Substitutions in a helical minibinder against CzcR

The starting design is a 90-residue minibinder whose two helices are modelled lying against the HTH-type transcriptional regulator CzcR. Structures and effects on binding alike are computed here, not measured.

Target sequence: MEMRHVKTFCAIVKYGNFSKAAHALGYAQSTVTAHMKALENDLHIPLFDRLGKKVLLTKAGHQFHPYALELLSIYEKAQEIPQNTDYLEGTLSITSNESLAVYRLPQLLRTYKQKNPKVNIVLETNTNEQALQKLREGETDVVFIIGESIEHNDFITRTFSNETFGWILPAYSAAHTNPFQLLQETQFIFTEQSCGYRTMVDRFLRQSGNIPAKTFETSNVEVIKQSVMCELGISILPYIVVQESCQKEQLCFQPIETPSVIQSHVIYHKSRWISPVLQSFLSLLEPD

Starting design: SREEVDEAILAVLREARRAIEKLRKKYRPYFRNLRERVREELRKRGNDDPKEVEREYEKAYKAAFKRYRKESRKIKVKHAKRIQEILENS

Co-folded model of the target and the binder:
Amino acid sequence: MEMRHVKTFCAIVKYGNFSKAAHALGYAQSTVTAHMKALENDLHIPLFDRLGKKVLLTKAGHQFHPYALELLSIYEKAQEIPQNTDYLEGTLSITSNESLAVYRLPQLLRTYKQKNPKVNIVLETNTNEQALQKLREGETDVVFIIGESIEHNDFITRTFSNETFGWILPAYSAAHTNPFQLLQETQFIFTEQSCGYRTMVDRFLRQSGNIPAKTFETSNVEVIKQSVMCELGISILPYIVVQESCQKEQLCFQPIETPSVIQSHVIYHKSRWISPVLQSFLSLLEPD
Amino acid sequence: SREEVDEAILAVLREARRAIEKLRKKYRPYFRNLRERVREELRKRGNDDPKEVEREYEKAYKAAFKRYRKESRKIKVKHAKRIQEILENS
Repeated sequence: MEMRHVKTFCAIVKYGNFSKAAHALGYAQSTVTAHMKALENDLHIPLFDRLGKKVLLTKAGHQFHPYALELLSIYEKAQEIPQNTDYLEGTLSITSNESLAVYRLPQLLRTYKQKNPKVNIVLETNTNEQALQKLREGETDVVFIIGESIEHNDFITRTFSNETFGWILPAYSAAHTNPFQLLQETQFIFTEQSCGYRTMVDRFLRQSGNIPAKTFETSNVEVIKQSVMCELGISILPYIVVQESCQKEQLCFQPIETPSVIQSHVIYHKSRWISPVLQSFLSLLEPD
Repeated sequence: SREEVDEAILAVLREARRAIEKLRKKYRPYFRNLRERVREELRKRGNDDPKEVEREYEKAYKAAFKRYRKESRKIKVKHAKRIQEILENS
């Protein structure tokens, strides 16, 4: 079984088409076809059903795909063994929820890059669930999520920050207005259901006995912030998201006591080899 | 797409924010200087009682705040309609 053939398999799955995979890899389509024939011969099973123009995985193809991804991950990490010990080289792949990627990671990554100038940093944003799936499949080295503590047999979870939450209110005269009274006068703007703290916000409102009369939901925190700045609603968000806006007197923040502790977590695979690139990154997150 | 909807909403919000900030710029100097203005007016009548200054300040503040709310409602209603139309068409 050749890794070149495993790479071709994963490209076909990613692009859903032999021709597109060939283009992405810089091969003729006949080369891609030959790679798959060789791989299927080596495994003694068909991995694709070739029905018309569609590319469909067989049952064996679906079973092989997670292993193929893991093989590629290990193979690429093995190729990152440095030949020069002065500076680390390689790729650090990070998958994060958007709020942490915007409001916490930039400073951390600046420090990391100053210490490791030759490392290529790849940062993607995803939901908490999608980020953990990518970690499980070997598609990312480390995950950042915001939410309640998560225990999972396959992962190491390290808490690096407690997140303070509060009401997000219009700037002027907000100190004279009870946020629960504002719920009767304007809409409450929720983050989406897949947000790592949405359930906590729902519980806080429920326990207070205050049900918002009008609601609006968005996956985009910037939409929430701008809506509140325009006096079109109020919300509850972590302080890190609004800290600068509050300092500029564009928003008002009133802390709440959350019914559960919400934290920022860094998560990596428990049993997977920790490269020097990843270890250097994790060392920046250690408490003093 | 969700990204296209978000961008359309943000475009409306940028316009709304400019209007709200223009309104706040109109009122901000008035509120900032209000206590001193009240103190000076009372001093002209021979009154420099700090408690009376605070009482008149709060009265004037509430009146101006009520006027601000009336003006801001027009901006709020206009742009809320535009956002709702974007959401209904997506």

The binder's first helix follows the target helix spanning Glu222 to Cys230, presenting Ile9, Leu10, Leu13, Ala16 and Ile20, while binder Arg17 hydrogen-bonds to target Gln226. Binder Arg24 and, from the second helix, Phe65, Tyr68 and Lys76 meet the target loops carrying Tyr172, Glu231 and Leu232. Every residue named with a number above 90 is the target's; the others are the binder's. Each round modifies the best design so far, called the template.

Round 1 compares p.Arg24Lys with the template, and predicted binding is equivalent. In the first helix, Arg24 rests on target Tyr172 and forms a salt bridge with Glu231. Lysine retains the positive charge, but the variant cannot be placed reliably, so whether the bridge survives is unknown. Arginine stays.

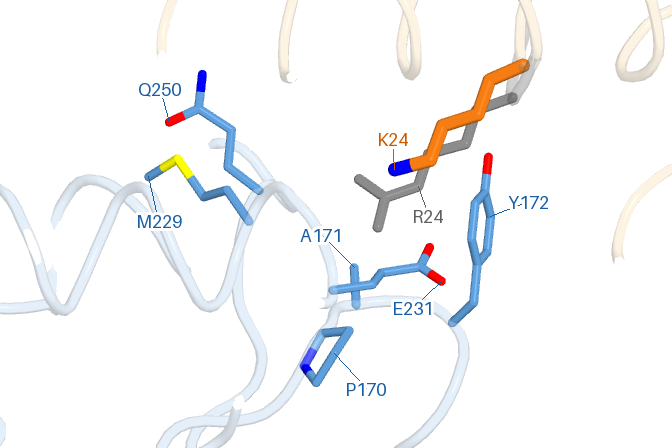
The substitution p.Arg24Lys near target Tyr172 and Glu231, with the old side chain gray, the new one orange and target residues blue. Dashes in these pictures mark polar contacts in a single prediction; some don't hold up in repeat predictions, and the text doesn't count them.

In round 2, modelled binding after p.Arg37Lys + p.Tyr68His moves neither up nor down. Arg37 has no lasting contact with the target, whereas Tyr68 lies against Tyr172 and hydrogen-bonds to Glu231. Histidine can also donate a hydrogen bond, although the pose is too uncertain to show one. The template is unchanged.

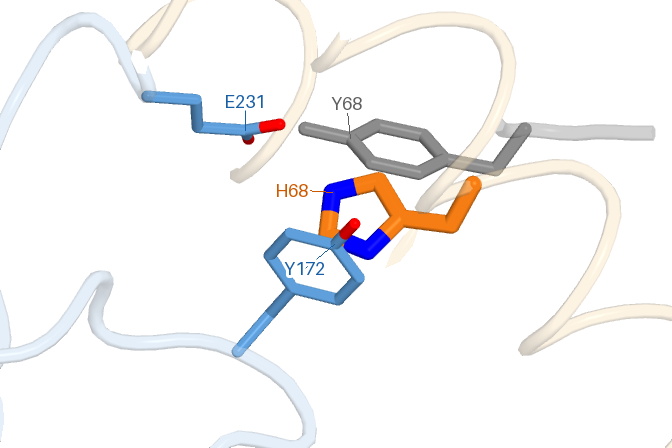
The substitution p.Tyr68His, overlaid on the earlier pose, with target Tyr172 and Glu231.

Once p.Leu13Glu + p.Arg24Lys is made in round 3, the predicted interaction is undermined. Leu13 sits among target Val223, Gln226, Ser227 and Cys230. The variant has no dependable pose, but p.Arg24Lys alone made little difference, which points to position 13. A carboxylate would probably pay heavily for losing water in a site that leucine fills with hydrocarbon. The pair is discarded.

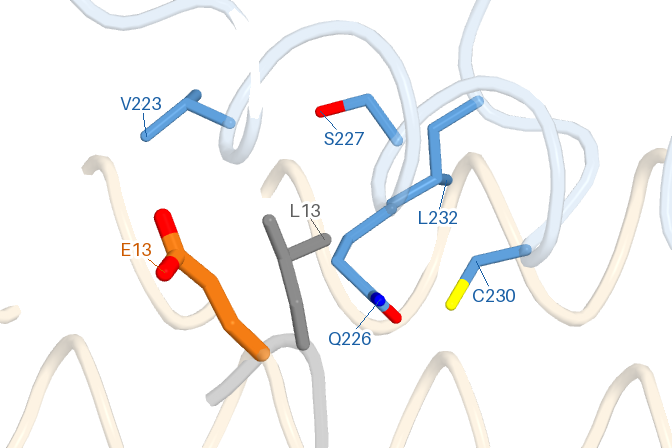
The substitution p.Leu13Glu, overlaid on the earlier pose, with target Val223, Gln226, Ser227 and Cys230.

Round 4 sets p.Glu40Arg against the template, and the two are predicted to bind about equally. Glu40, in the first helix, makes no steady target contact, and the variant's placement is uncertain. The charge reversal is presumably too remote to matter, and it is not retained.

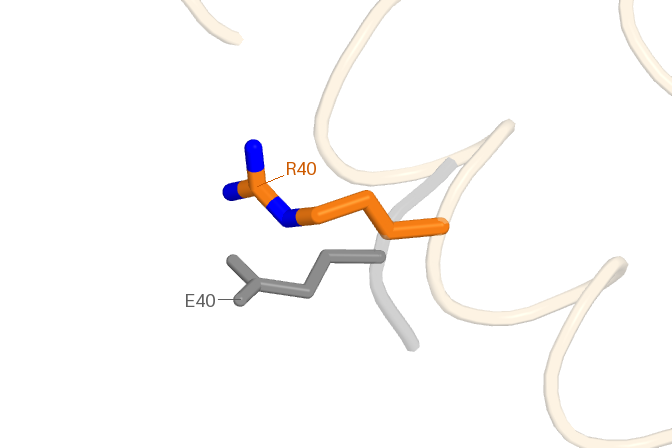
The substitution p.Glu40Arg, with no target residue close enough to be drawn.

According to the model, p.Arg24Gln shifts binding upward in round 5. The salt bridge to target Glu231 and the packing on Tyr172 give way to a backbone hydrogen bond with Tyr172. Further along the helix, Arg28 and Arg32 form salt bridges with target Glu249 and Phe31 settles on Tyr172, while Ile9 and Leu13 lose Val223. Since lysine gave no gain, a shorter, neutral amide may let this stretch seat more favorably than a long cation does. The variant becomes the template.

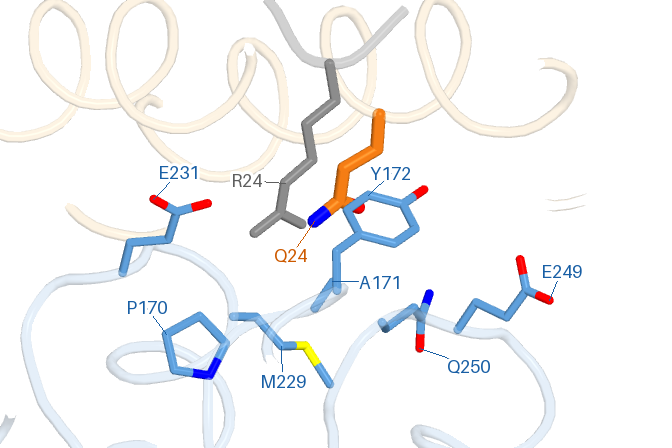
The substitution p.Arg24Gln with target Tyr172, Met229, Glu231 and Glu249.

With p.Lys76Glu in round 6, the computed interaction is preserved. Both side chains pack on target Leu232 from the second helix, and glutamate adds a hydrogen bond to Thr186. Elsewhere, gains such as a bond from Gln24 to Glu231 accompany losses at Asp6 and Leu10. A positive charge thus seems dispensable in this template, perhaps because either side chain offers Leu232 an aliphatic stem. Lysine is kept.

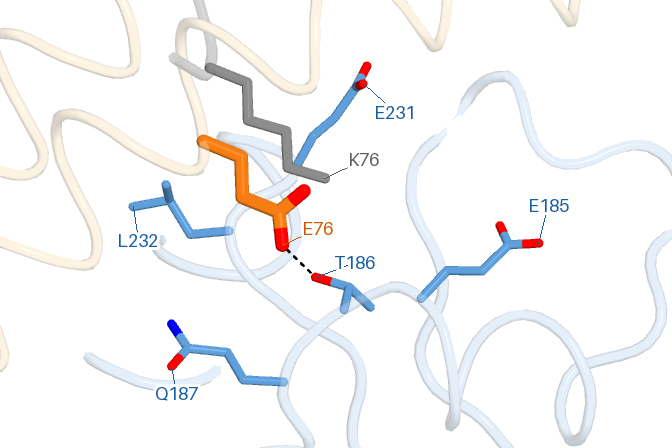
The substitution p.Lys76Glu with target Thr186, Glu231 and Leu232.

Round 7 introduces p.Phe31Leu + p.Ser72Thr, which is predicted to bind better than the template. Phe31 loses its packing on target Tyr172 and Ser72 its hydrogen bond to Glu231, and neither replacement makes a steady contact. The bridges to Glu249 and the backbone bond between Gln24 and Tyr172 also disappear. In exchange, Ile9 and Leu13 regain Val223, and Lys76 pairs with Glu231. The benefit may come from this reseating, though neither substitution can be credited individually. Both are carried forward.

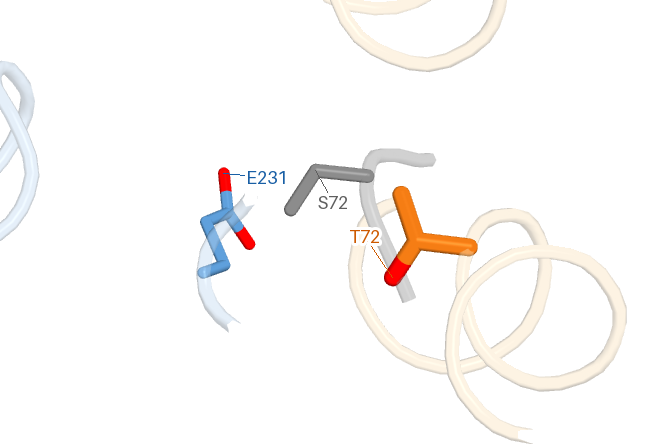
The substitution p.Ser72Thr beside target Glu231.

In round 8, modelled binding falls sharply after p.Asp6Tyr + p.Arg17Ser. In the template, Asp6 touches target Asn220 and Val223, while Arg17 hydrogen-bonds to Gln226 and lies across Met229 and Cys230. No trustworthy pose emerges for the variant. Serine is probably too short to replace arginine's contacts, and tyrosine may crowd the start of the helix, but their effects cannot be separated. The template stands.

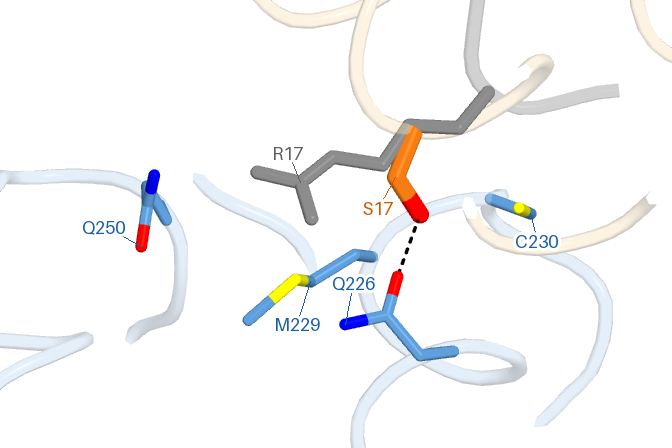
The substitution p.Arg17Ser with target Gln226, Met229 and Cys230.

Once p.Leu10Ile + p.Leu13His is made in round 9, the predicted interaction is severely weakened. The two leucines cover the target helix, Leu10 at Glu222, Val223 and Gln226, and Leu13 from Val223 to Cys230. The variant cannot be positioned with confidence. A polar ring at 13 plausibly fits badly, as glutamate appeared to, though isoleucine's branching near the backbone could also disturb the packing. Both leucines remain.

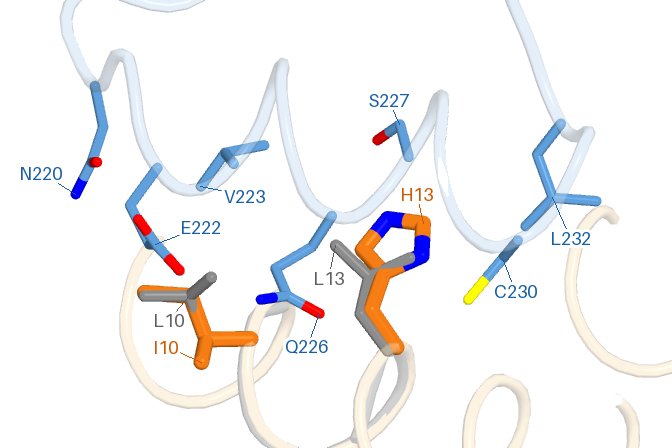
The substitutions p.Leu10Ile and p.Leu13His with target Glu222, Val223, Gln226, Ser227 and Cys230.

Round 10 compares p.Tyr61Phe + p.Lys76Ile with the template, and predicted binding is worse. Tyr61 only grazes target Tyr172, whereas Lys76 packs on Glu231 and Leu232 and forms a salt bridge with the former. The variant's pose is unresolved. Because glutamate was tolerated at 76 earlier, loss of positive charge is an incomplete explanation; isoleucine's branched, wholly nonpolar shape or the missing hydroxyl at 61 may matter. Neither substitution is kept.

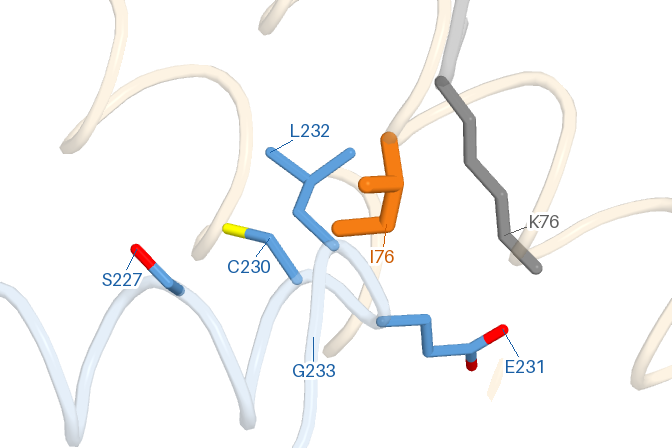
The substitution p.Lys76Ile, overlaid on the earlier pose, with target Glu231 and Leu232.

The model puts binding much higher after p.Tyr68His + p.Lys76Arg in round 11. His68 maintains tyrosine's hydrogen bond to target Glu231 without its packing, and Arg76 lies on Glu231 and Leu232 without lysine's salt bridge. Ile20 now packs on Glu231, Gln24 bonds to the backbone of Met229, and Leu31 reaches Tyr172, while Asp6, Leu10 and Leu13 each give up some packing. The smaller ring may let the helices close around Glu231. However, p.Tyr68His brought no gain in round 2, with a different partner and template, so the credit belongs to the pair. This becomes the template.

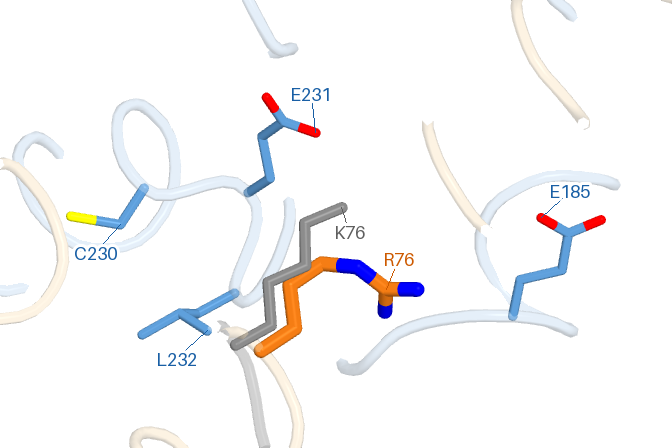
The substitution p.Lys76Arg with target Glu231 and Leu232.

With p.Arg2Lys in round 12, the interaction is predicted to hold steady. At the start of the first helix, lysine reproduces arginine's salt bridge to target Glu192 but loses its packing on Ser219. Either cation appears adequate, and the template keeps arginine.

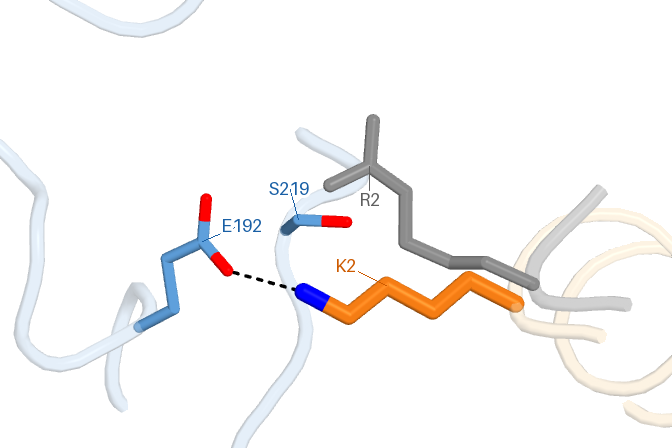
The substitution p.Arg2Lys with target Glu192 and Ser219.

Round 13 sets p.Asp6Asn against the template, with equivalent predicted binding. Aspartate both touches and hydrogen-bonds to target Asn220, whereas the similarly sized asparagine only touches it. The charge and the bond therefore seem to contribute little. Asp6 is retained.

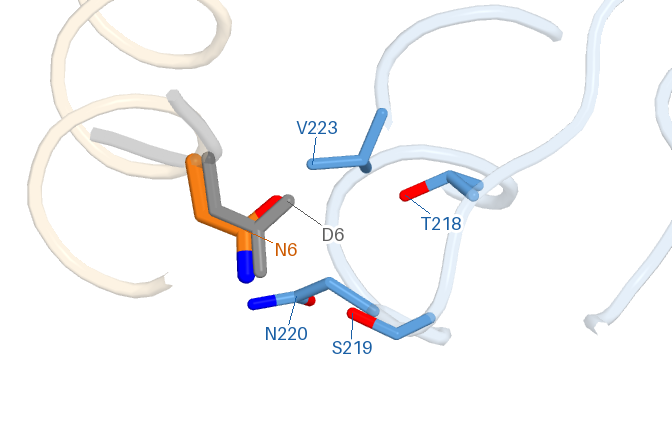
The substitution p.Asp6Asn with target Thr218, Ser219, Asn220 and Val223.

In round 14, p.Glu58Phe moves computed binding neither way. Both side chains rest on target His176 from the second helix. Arg28 gains packing on Ala171 and His68 on Glu231, but Tyr61 loses its hydrogen bond to the backbone of Tyr172. An aromatic ring apparently offers no net advantage at this edge, and it is not adopted.

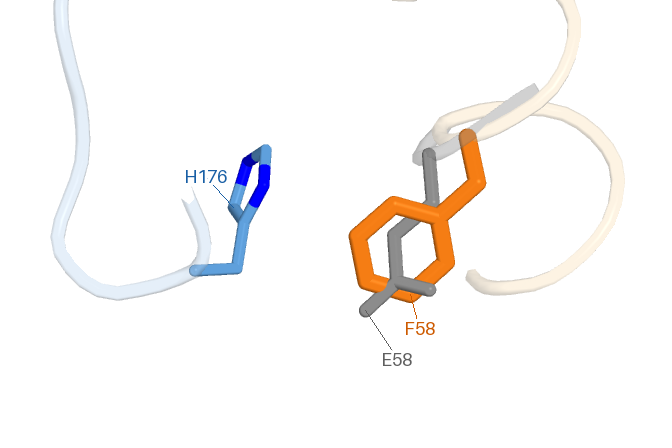
The substitution p.Glu58Phe beside target His176.

Once p.Leu31Phe + p.Arg37Lys is made in round 15, the modelled interaction is preserved. Phenylalanine packs on target Tyr172 as leucine does, and position 37 still has no stable contact. Added packing of Asp6 on Val223 and His68 on Glu231 brings no evident benefit. Either hydrophobic residue seems to serve at 31 in this background, and the template stays.

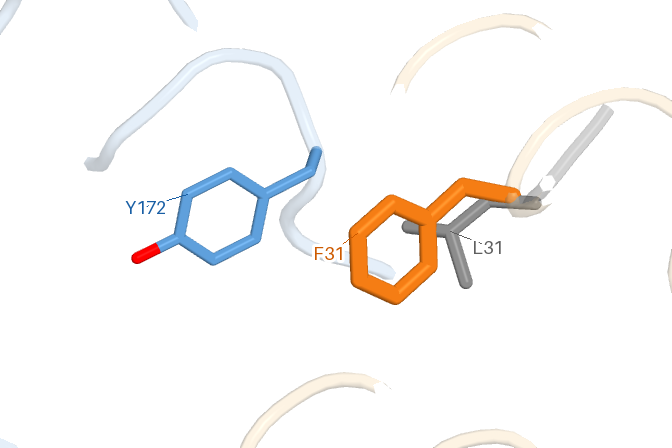
The substitution p.Leu31Phe beside target Tyr172.

The best design overall is that of round 11, carrying p.Arg24Gln + p.Phe31Leu + p.Tyr68His + p.Ser72Thr + p.Lys76Arg. It has a confidently modelled interface and is predicted to bind far better than the starting design.

Final design: SREEVDEAILAVLREARRAIEKLQKKYRPYLRNLRERVREELRKRGNDDPKEVEREYEKAYKAAFKRHRKETRKIRVKHAKRIQEILENS

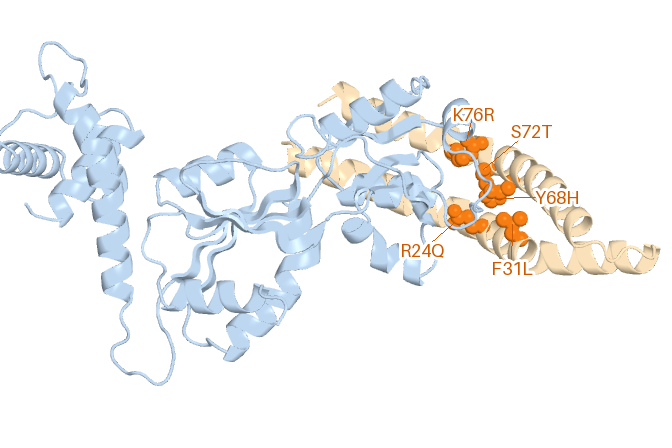
The final complex, with the target pale blue, the binder pale orange and the side chains that differ from the start as orange spheres.

Against CzcR, the predictions favor a nonpolar stripe of binder Ile9, Leu10, Leu13 and Ala16 along the target helix from Glu222 to Cys230, flanked by a long Arg17 that reaches Gln226. Around target Glu231 and Leu232, they favor Ile20 for packing, a neutral Gln24 for hydrogen bonding, and His68 together with Arg76, in a background containing Thr72. Binder Tyr27, Leu31 and Tyr61 engage target Tyr172, the last through a hydrogen bond to its backbone. The margins appear more permissive, accepting either cation at 2, aspartate or asparagine at 6, leucine or phenylalanine at 31, and glutamate or phenylalanine at 58. The predictions argue most consistently against a charged or polar residue at 13. They also disfavor a bulky residue at 6 combined with a short one at 17, and the joint removal of the polar ends of residues 61 and 76.